The target is a cupin from Gammaproteobacteria, or possibly one domain of it: MNTITIPAITSDVTGLSVFKEVEYSVEDYNGLMISERQGALNFRYRISEPGYFSTWHVAGDPTLIIIRSGTLRMTLRNGEYRDFSSGDLFIAQDKLDNNEVFDQQKNGHTAELIGDQLLQAVHIKLSKSV

The starting binder is a nanobody, numbered sequentially along its chain: QVQLVESGGGLVQAGGSLTLSCVASGRTLRHNRKGWFRQAPGKEREFVAAILRRAKVANYADSVKGRFTISRDDAKNTVYLQMNSLKPEETAVYYCAAENPRRSRLRPEDFAYWGQGTQVTVSS

Computed backbone of the complex, before any changes:
């Protein structure tokens, strides 16, 4: 079976943000190995300067993030992290359940720009969670 | 060139306290998670504690939770391990270590940089 895997940050059943792998099946279409179409709502271009740090938060709406330059570190409450650099992409879709208030000791992830290069990225809002 | 230099080891009675320090050379490791492992005679090296710089997440082996505290001073590029209520079985060489970043799951194989070690001896 031919698949593409995409890293994602998702809320687990207890409300903790975790990393997972999302798989997309691909098929050969005239020499392209390509997935089914994925719904998108809008996108924005992003620049962050060295020293950028976003403390504990959730993504809320599912967002595909494509790193064009720089290295972005995404860290979970348990200390697990991944660094995403030029050419990498991931989906941030951790969120609170309805009626939950953000818990400063439990919820979310951090984001940190590592090193002295400018971060350049594209943020694409997806139509649904994956 | 990357160096980690430990200090603060020594002899202490059971129930006592020690503070270990680890100074990292240069700015090469400023973003790397740093921590401590220990190796008792005849045993394999085991994880003790580690801390991330900006997220400030500290992780501890279950056997030391509540008794050990890891901290860092970024201005001095130094990581500290405060060890309280020490037990004789914690006699070991304590090593400062730093991760080689990219994808880290707090596993020993993720630690690529090591100091020479400092001896801690806890007498009964």

All structures and binding effects here are computed rather than measured, and they may be mistaken.

In CDR2, the binder's Leu52 rests on target Tyr81, while Arg54 hydrogen-bonds to the backbone of target Gly51 and lies against Phe53 and Glu112. True or false: editing Leu52 to Ile and Arg54 to Val would boost predicted affinity.

Result: False; predicted affinity falls sharply, and no reliable bound arrangement emerges. Valine lacks arginine's reach and hydrogen-bonding group, a plausible cause, though Ile52 may also contribute.

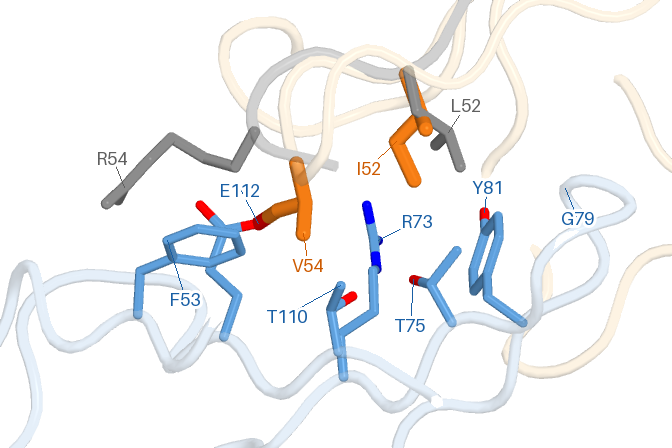
Arg54 to Val and Leu52 to Ile near target Phe53, Tyr81 and Glu112, with old side chains gray, new ones orange and target residues blue. In every panel, a dashed line is a polar contact in that particular model; only those that persist from model to model count as bonds in the text.

The binder's Lys34 (CDR1) has no lasting target contact, and Val57 (CDR2) sits against target Trp56 and Gly79. Does editing Lys34 to Leu and Val57 to Ile compromise modelled recognition?

Result: No, modelled recognition is about the same, and neither edit is kept. Leu34 makes no stable contact either. Ile57 additionally reaches target Arg77, and the binder's Arg54 gains a salt bridge to Glu112, without evident benefit.

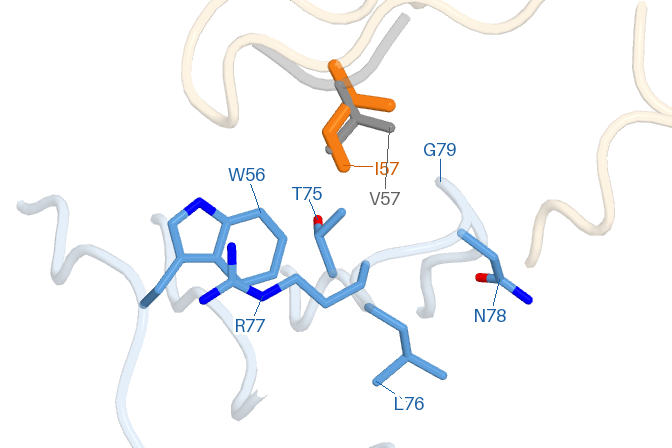
Val57 to Ile beside target Trp56, Arg77 and Gly79.

In CDR3, Glu99 hydrogen-bonds to target Tyr81, and Ser104 lies against that tyrosine, pairing backbone to backbone. Categorise Glu99 to Tyr with Ser104 to Thr: predicted to be affinity-enhancing, affinity-reducing or affinity-neutral?

Result: Strongly affinity-reducing in the prediction, with no dependable placement. Losing the carboxylate may cost a hydrogen bond, or threonine's extra methyl may crowd the paired backbones.

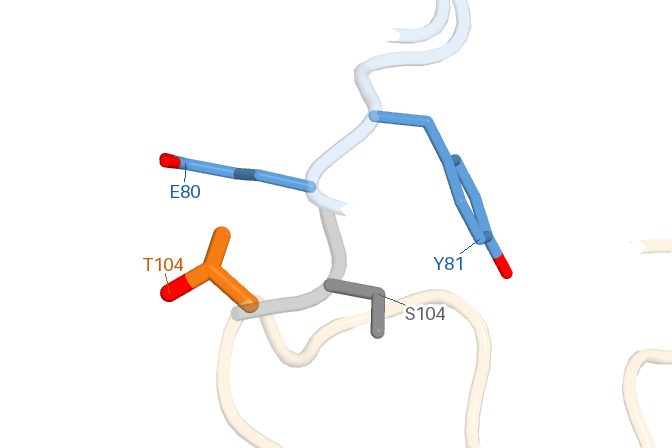
Ser104 to Thr, overlaid on the earlier pose, beside target Glu80 and Tyr81.

The binder's Leu52 and Glu99 both meet target Tyr81, by nonpolar contact and a hydrogen bond respectively. Does editing Leu52 to Phe and Glu99 to Leu bring stronger predicted binding than the best design so far?

Result: No, predicted binding weakens greatly, leaving the complex uncertain. Leucine cannot replace glutamate's hydrogen bond, and position 52 may need leucine's particular shape.

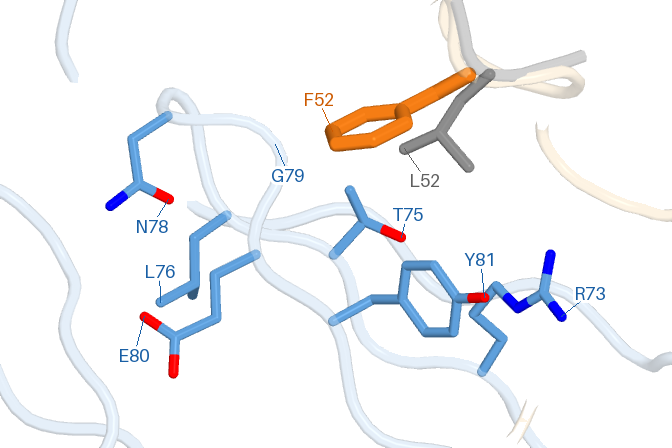
Leu52 to Phe, overlaid on the earlier pose, near target Thr75 and Tyr81.

Arg33 (CDR1) leans on target Tyr81 and hydrogen-bonds to the Gly79 backbone; Asn59 (CDR2) bonds to the backbone of target Asn78. True or false: editing Arg33 to Lys and Asn59 to Asp would raise computed affinity.

Result: False; computed affinity drops steeply, and the binder finds no convincing position. Lysine keeps the charge but lacks arginine's flat, hydrogen-donating tip, and aspartate cannot donate to a backbone carbonyl. Either could matter.

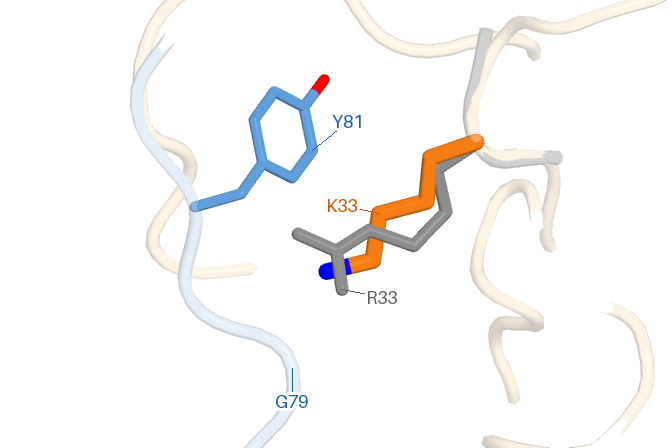
Arg33 to Lys, overlaid on the earlier pose, beside target Gly79 and Tyr81.

The binder's Arg54 engages target Gly51, Phe53 and Glu112, and its neighbour Ala55 touches target Thr75. Does editing Arg54 to Tyr and Ala55 to Ser compromise predicted recognition?

Result: Yes, predicted recognition suffers badly, with no trustworthy complex. Tyrosine, like valine earlier, lacks the positive charge that suits target Glu112, though serine's added polarity could also hurt.

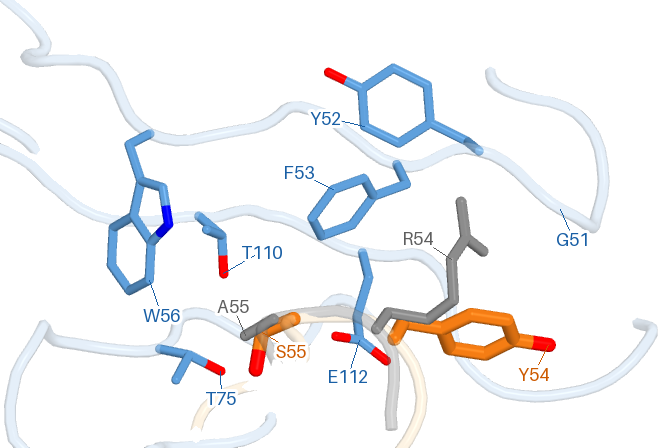
Arg54 to Tyr and Ala55 to Ser near target Phe53, Thr75 and Glu112.

In CDR1, Arg30 forms a salt bridge with target Asp116, and Arg33 contacts target Gly79 and Tyr81. Categorise the computed effect of Arg30 to His with Arg33 to Phe: enhancing, reducing or neutral?

Result: Computed affinity is greatly reduced, and placement is unresolved. Histidine is a poor salt-bridge partner, and phenylalanine, like lysine, may fail to reproduce Arg33's bond to the target backbone.

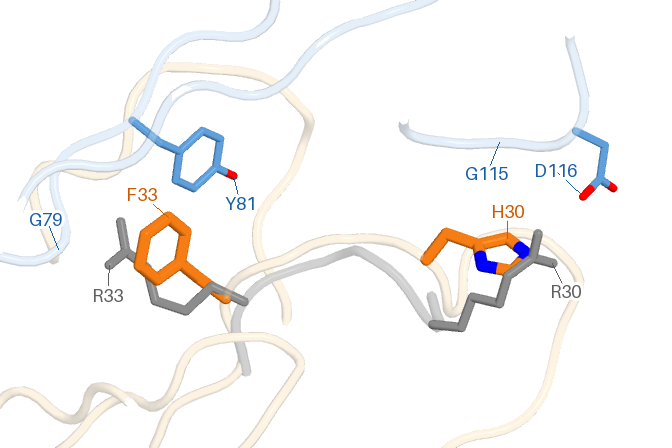
Arg33 to Phe and Arg30 to His, overlaid on the earlier pose, near target Gly79, Tyr81 and Asp116.

Arg53 (CDR2) has no consistent target contact, and Pro101 (CDR3) only grazes target Tyr81 and Asp83. Does editing Arg53 to Trp and Pro101 to Val bring stronger predicted binding than the best design so far?

Result: Yes, much stronger binding is predicted, and this mutant becomes the best design so far. Trp53 just brushes target Glu112, Val101 hydrogen-bonds through its backbone to Tyr81, and the binder's Leu106 settles against Gly79. Replacing proline frees a backbone NH and may let CDR3 fit better, but neither edit is tested alone.

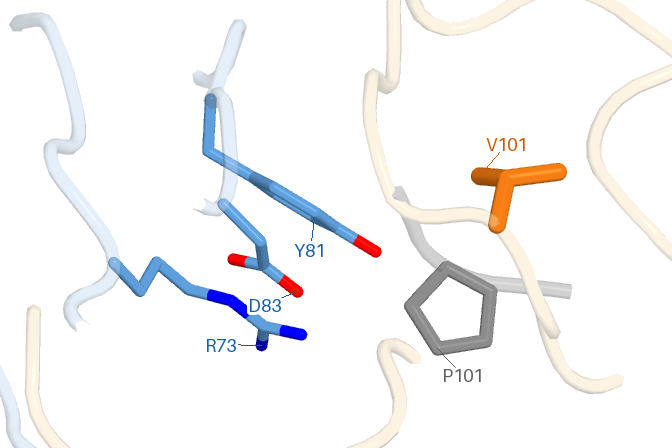
Pro101 to Val near target Arg73, Tyr81 and Asp83.

With Trp53 and Val101 in place, the binder's Arg54 still meets target Gly51, Phe53 and Glu112, and Glu99 still bonds to Tyr81. True or false: editing Arg54 to Ile and Glu99 to Ile would boost predicted affinity.

Result: False; predicted affinity plunges, with no credible binding geometry. Both edits remove charged, hydrogen-bonding groups, which nonpolar bulk apparently cannot replace.

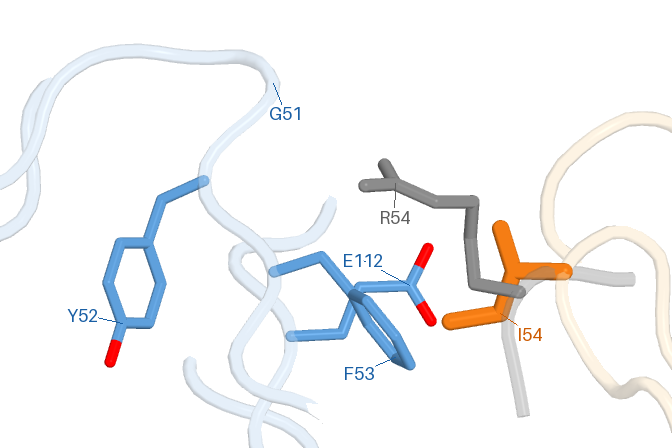
Arg54 to Ile, overlaid on the earlier pose, beside target Gly51, Phe53 and Glu112.

In CDR3, Arg103 forms a salt bridge with target Glu21 but also presses against the like-charged Arg82; Arg105 skims target Glu80. Does editing Arg103 to Glu and Arg105 to Asn compromise modelled recognition?

Result: Yes, modelled recognition is severely compromised, and the pose becomes uncertain. Glutamate might suit target Arg82, but the pair trades two positive charges for a negative one near Glu21 and Glu80, probably inviting repulsion.

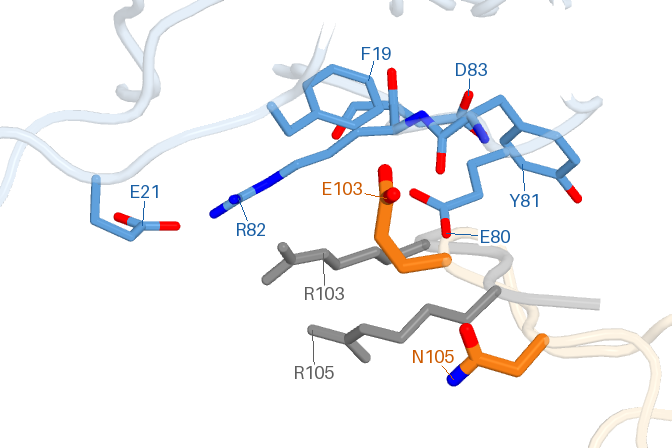
Arg103 to Glu and Arg105 to Asn, overlaid on the earlier pose, near target Glu21, Glu80 and Arg82.

His31 (CDR1) hydrogen-bonds to target Glu112 and, through its backbone, to Arg73, while resting on Ile114. The binder's Arg54 contacts target Gly51, Phe53 and Glu112. Categorise His31 to Tyr with Arg54 to Met: expected to enhance affinity, reduce it or be neutral?

Result: A large reduction is expected, and no clear complex forms in the prediction. Methionine is long but cannot make arginine's polar contacts, and tyrosine may be too large for histidine's place.

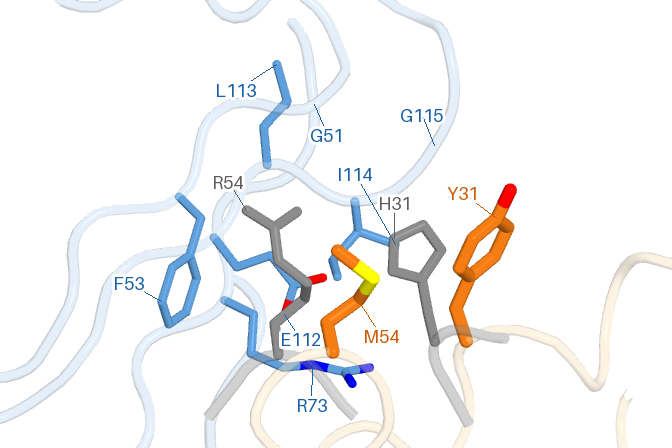
His31 to Tyr and Arg54 to Met, overlaid on the earlier pose, near target Phe53, Glu112 and Ile114.

The binder's Arg54 and Asn59 bond to the target backbone at Gly51 and Asn78 respectively. Does editing Arg54 to Tyr and Asn59 to Ser bring stronger computed binding than the best design so far?

Result: No, computed binding is far weaker, without a settled orientation. Both backbone bonds may be lost, since tyrosine has a different geometry and serine is shorter than asparagine.

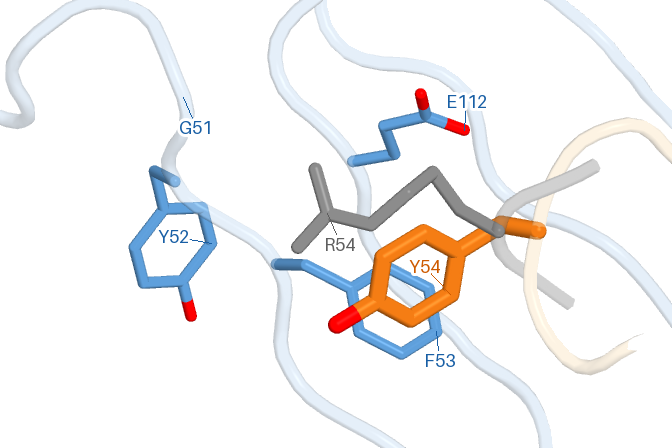
Arg54 to Tyr, overlaid on the earlier pose, near target Gly51, Tyr52 and Phe53.

The binder's Val57 lies against target Trp56 and Gly79, and Arg103 sits by target Glu21 and Arg82. True or false: editing Val57 to Ile and Arg103 to His would boost predicted affinity.

Result: True, predicted affinity goes up, and this mutant becomes the best design so far. Ile57 keeps valine's contacts. His103 gives up the Glu21 salt bridge, hydrogen-bonds to target Glu80 and nestles against Glu80 and Arg82. The binder's Arg105 now rests on Glu80, while Val101's bond and Leu106's contact with Gly79 fade. Since the earlier mutant containing Ile57 was neutral, histidine is the likelier contributor, perhaps relieving repulsion from Arg82 without adding negative charge.

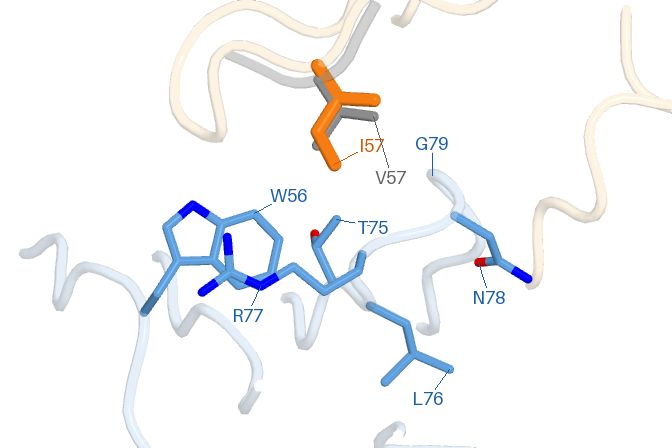
Val57 to Ile beside target Trp56 and Gly79.

The binder's Arg54 retains its contacts with target Gly51, Phe53 and Glu112, and Leu106 (CDR3) lightly touches target Asn78. Does editing Arg54 to Tyr and Leu106 to His compromise predicted recognition?

Result: Yes, predicted recognition deteriorates sharply, with no reliable placement. Tyr54 fares badly with three different partner edits, which points to the loss of arginine without clearing His106.

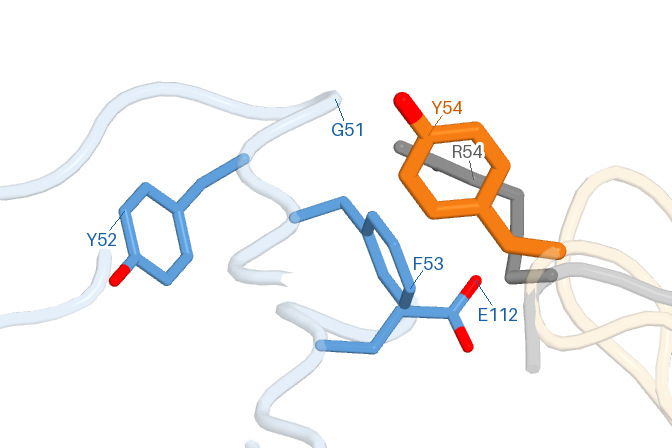
Arg54 to Tyr beside target Gly51, Phe53 and Glu112.

Neither Lys34 (CDR1) nor Ala112 (CDR3) of the binder stays in contact with the target. Categorise Lys34 to Leu with Ala112 to Gly: predicted to be affinity-enhancing, affinity-reducing or affinity-neutral?

Result: Roughly affinity-neutral in the prediction, so neither edit is kept. Both positions remain out of contact, which probably explains the tolerance. The binder's His31 gains a bond to the target Gly115 backbone, and Val101 regains its bond to Tyr81, without apparent benefit.

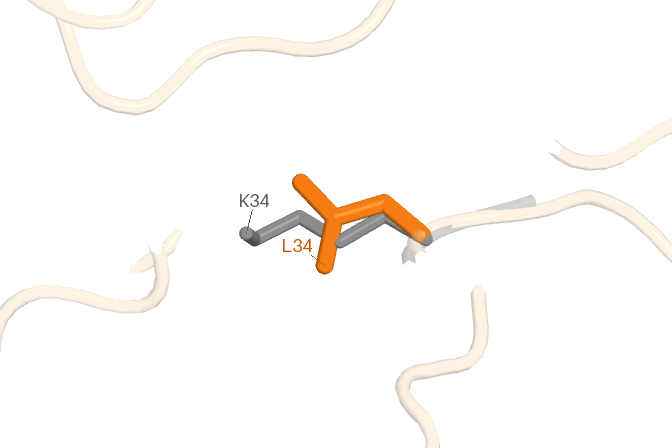
Lys34 to Leu, with no target residue close enough to be drawn.

The best design overall carries Arg53 to Trp, Val57 to Ile, Pro101 to Val and Arg103 to His, and is predicted to bind far better than the start: QVQLVESGGGLVQAGGSLTLSCVASGRTLRHNRKGWFRQAPGKEREFVAAILWRAKIANYADSVKGRFTISRDDAKNTVYLQMNSLKPEETAVYYCAAENVRHSRLRPEDFAYWGQGTQVTVSS

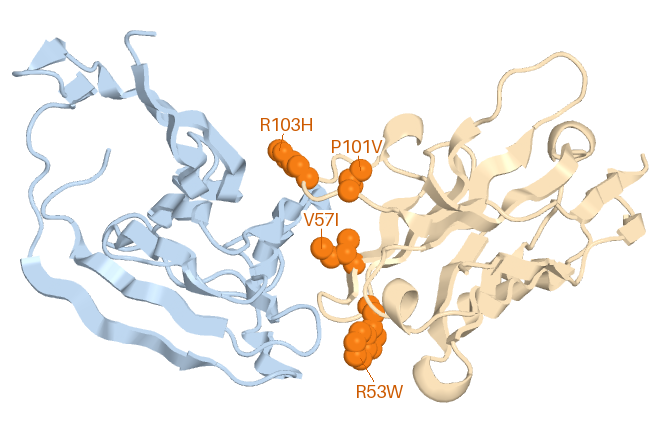
The final complex, with the target pale blue, the binder pale orange and the changed side chains as orange spheres.

The predictions favor a binder built around the target strand from Gly79 to Asp83. The binder's Arg102 and Ser104 pair with its backbone, Arg102 also forms a salt bridge with target Asp88, and Arg33, Leu52, Glu99 and Ser104 surround target Tyr81. They favor keeping hydrogen-bonding side chains toward the target backbone: Arg33 for Gly79, Asn59 for Asn78 and especially Arg54 for Gly51. Binder His31 suits target Glu112 and Ile114, small Ala55 fits against Thr75, and an aliphatic residue at 57 covers Trp56.

The predicted gains come with tryptophan at binder position 53 alongside valine at 101, and with histidine at 103 facing target Glu80 and Arg82. The predictions disfavor nonpolar or aromatic replacements for Arg54 and Glu99, reshaping Leu52 or Arg33, and making binder positions 103 and 105 more negative. Because every mutant pairs two edits, each single-position preference remains an inference.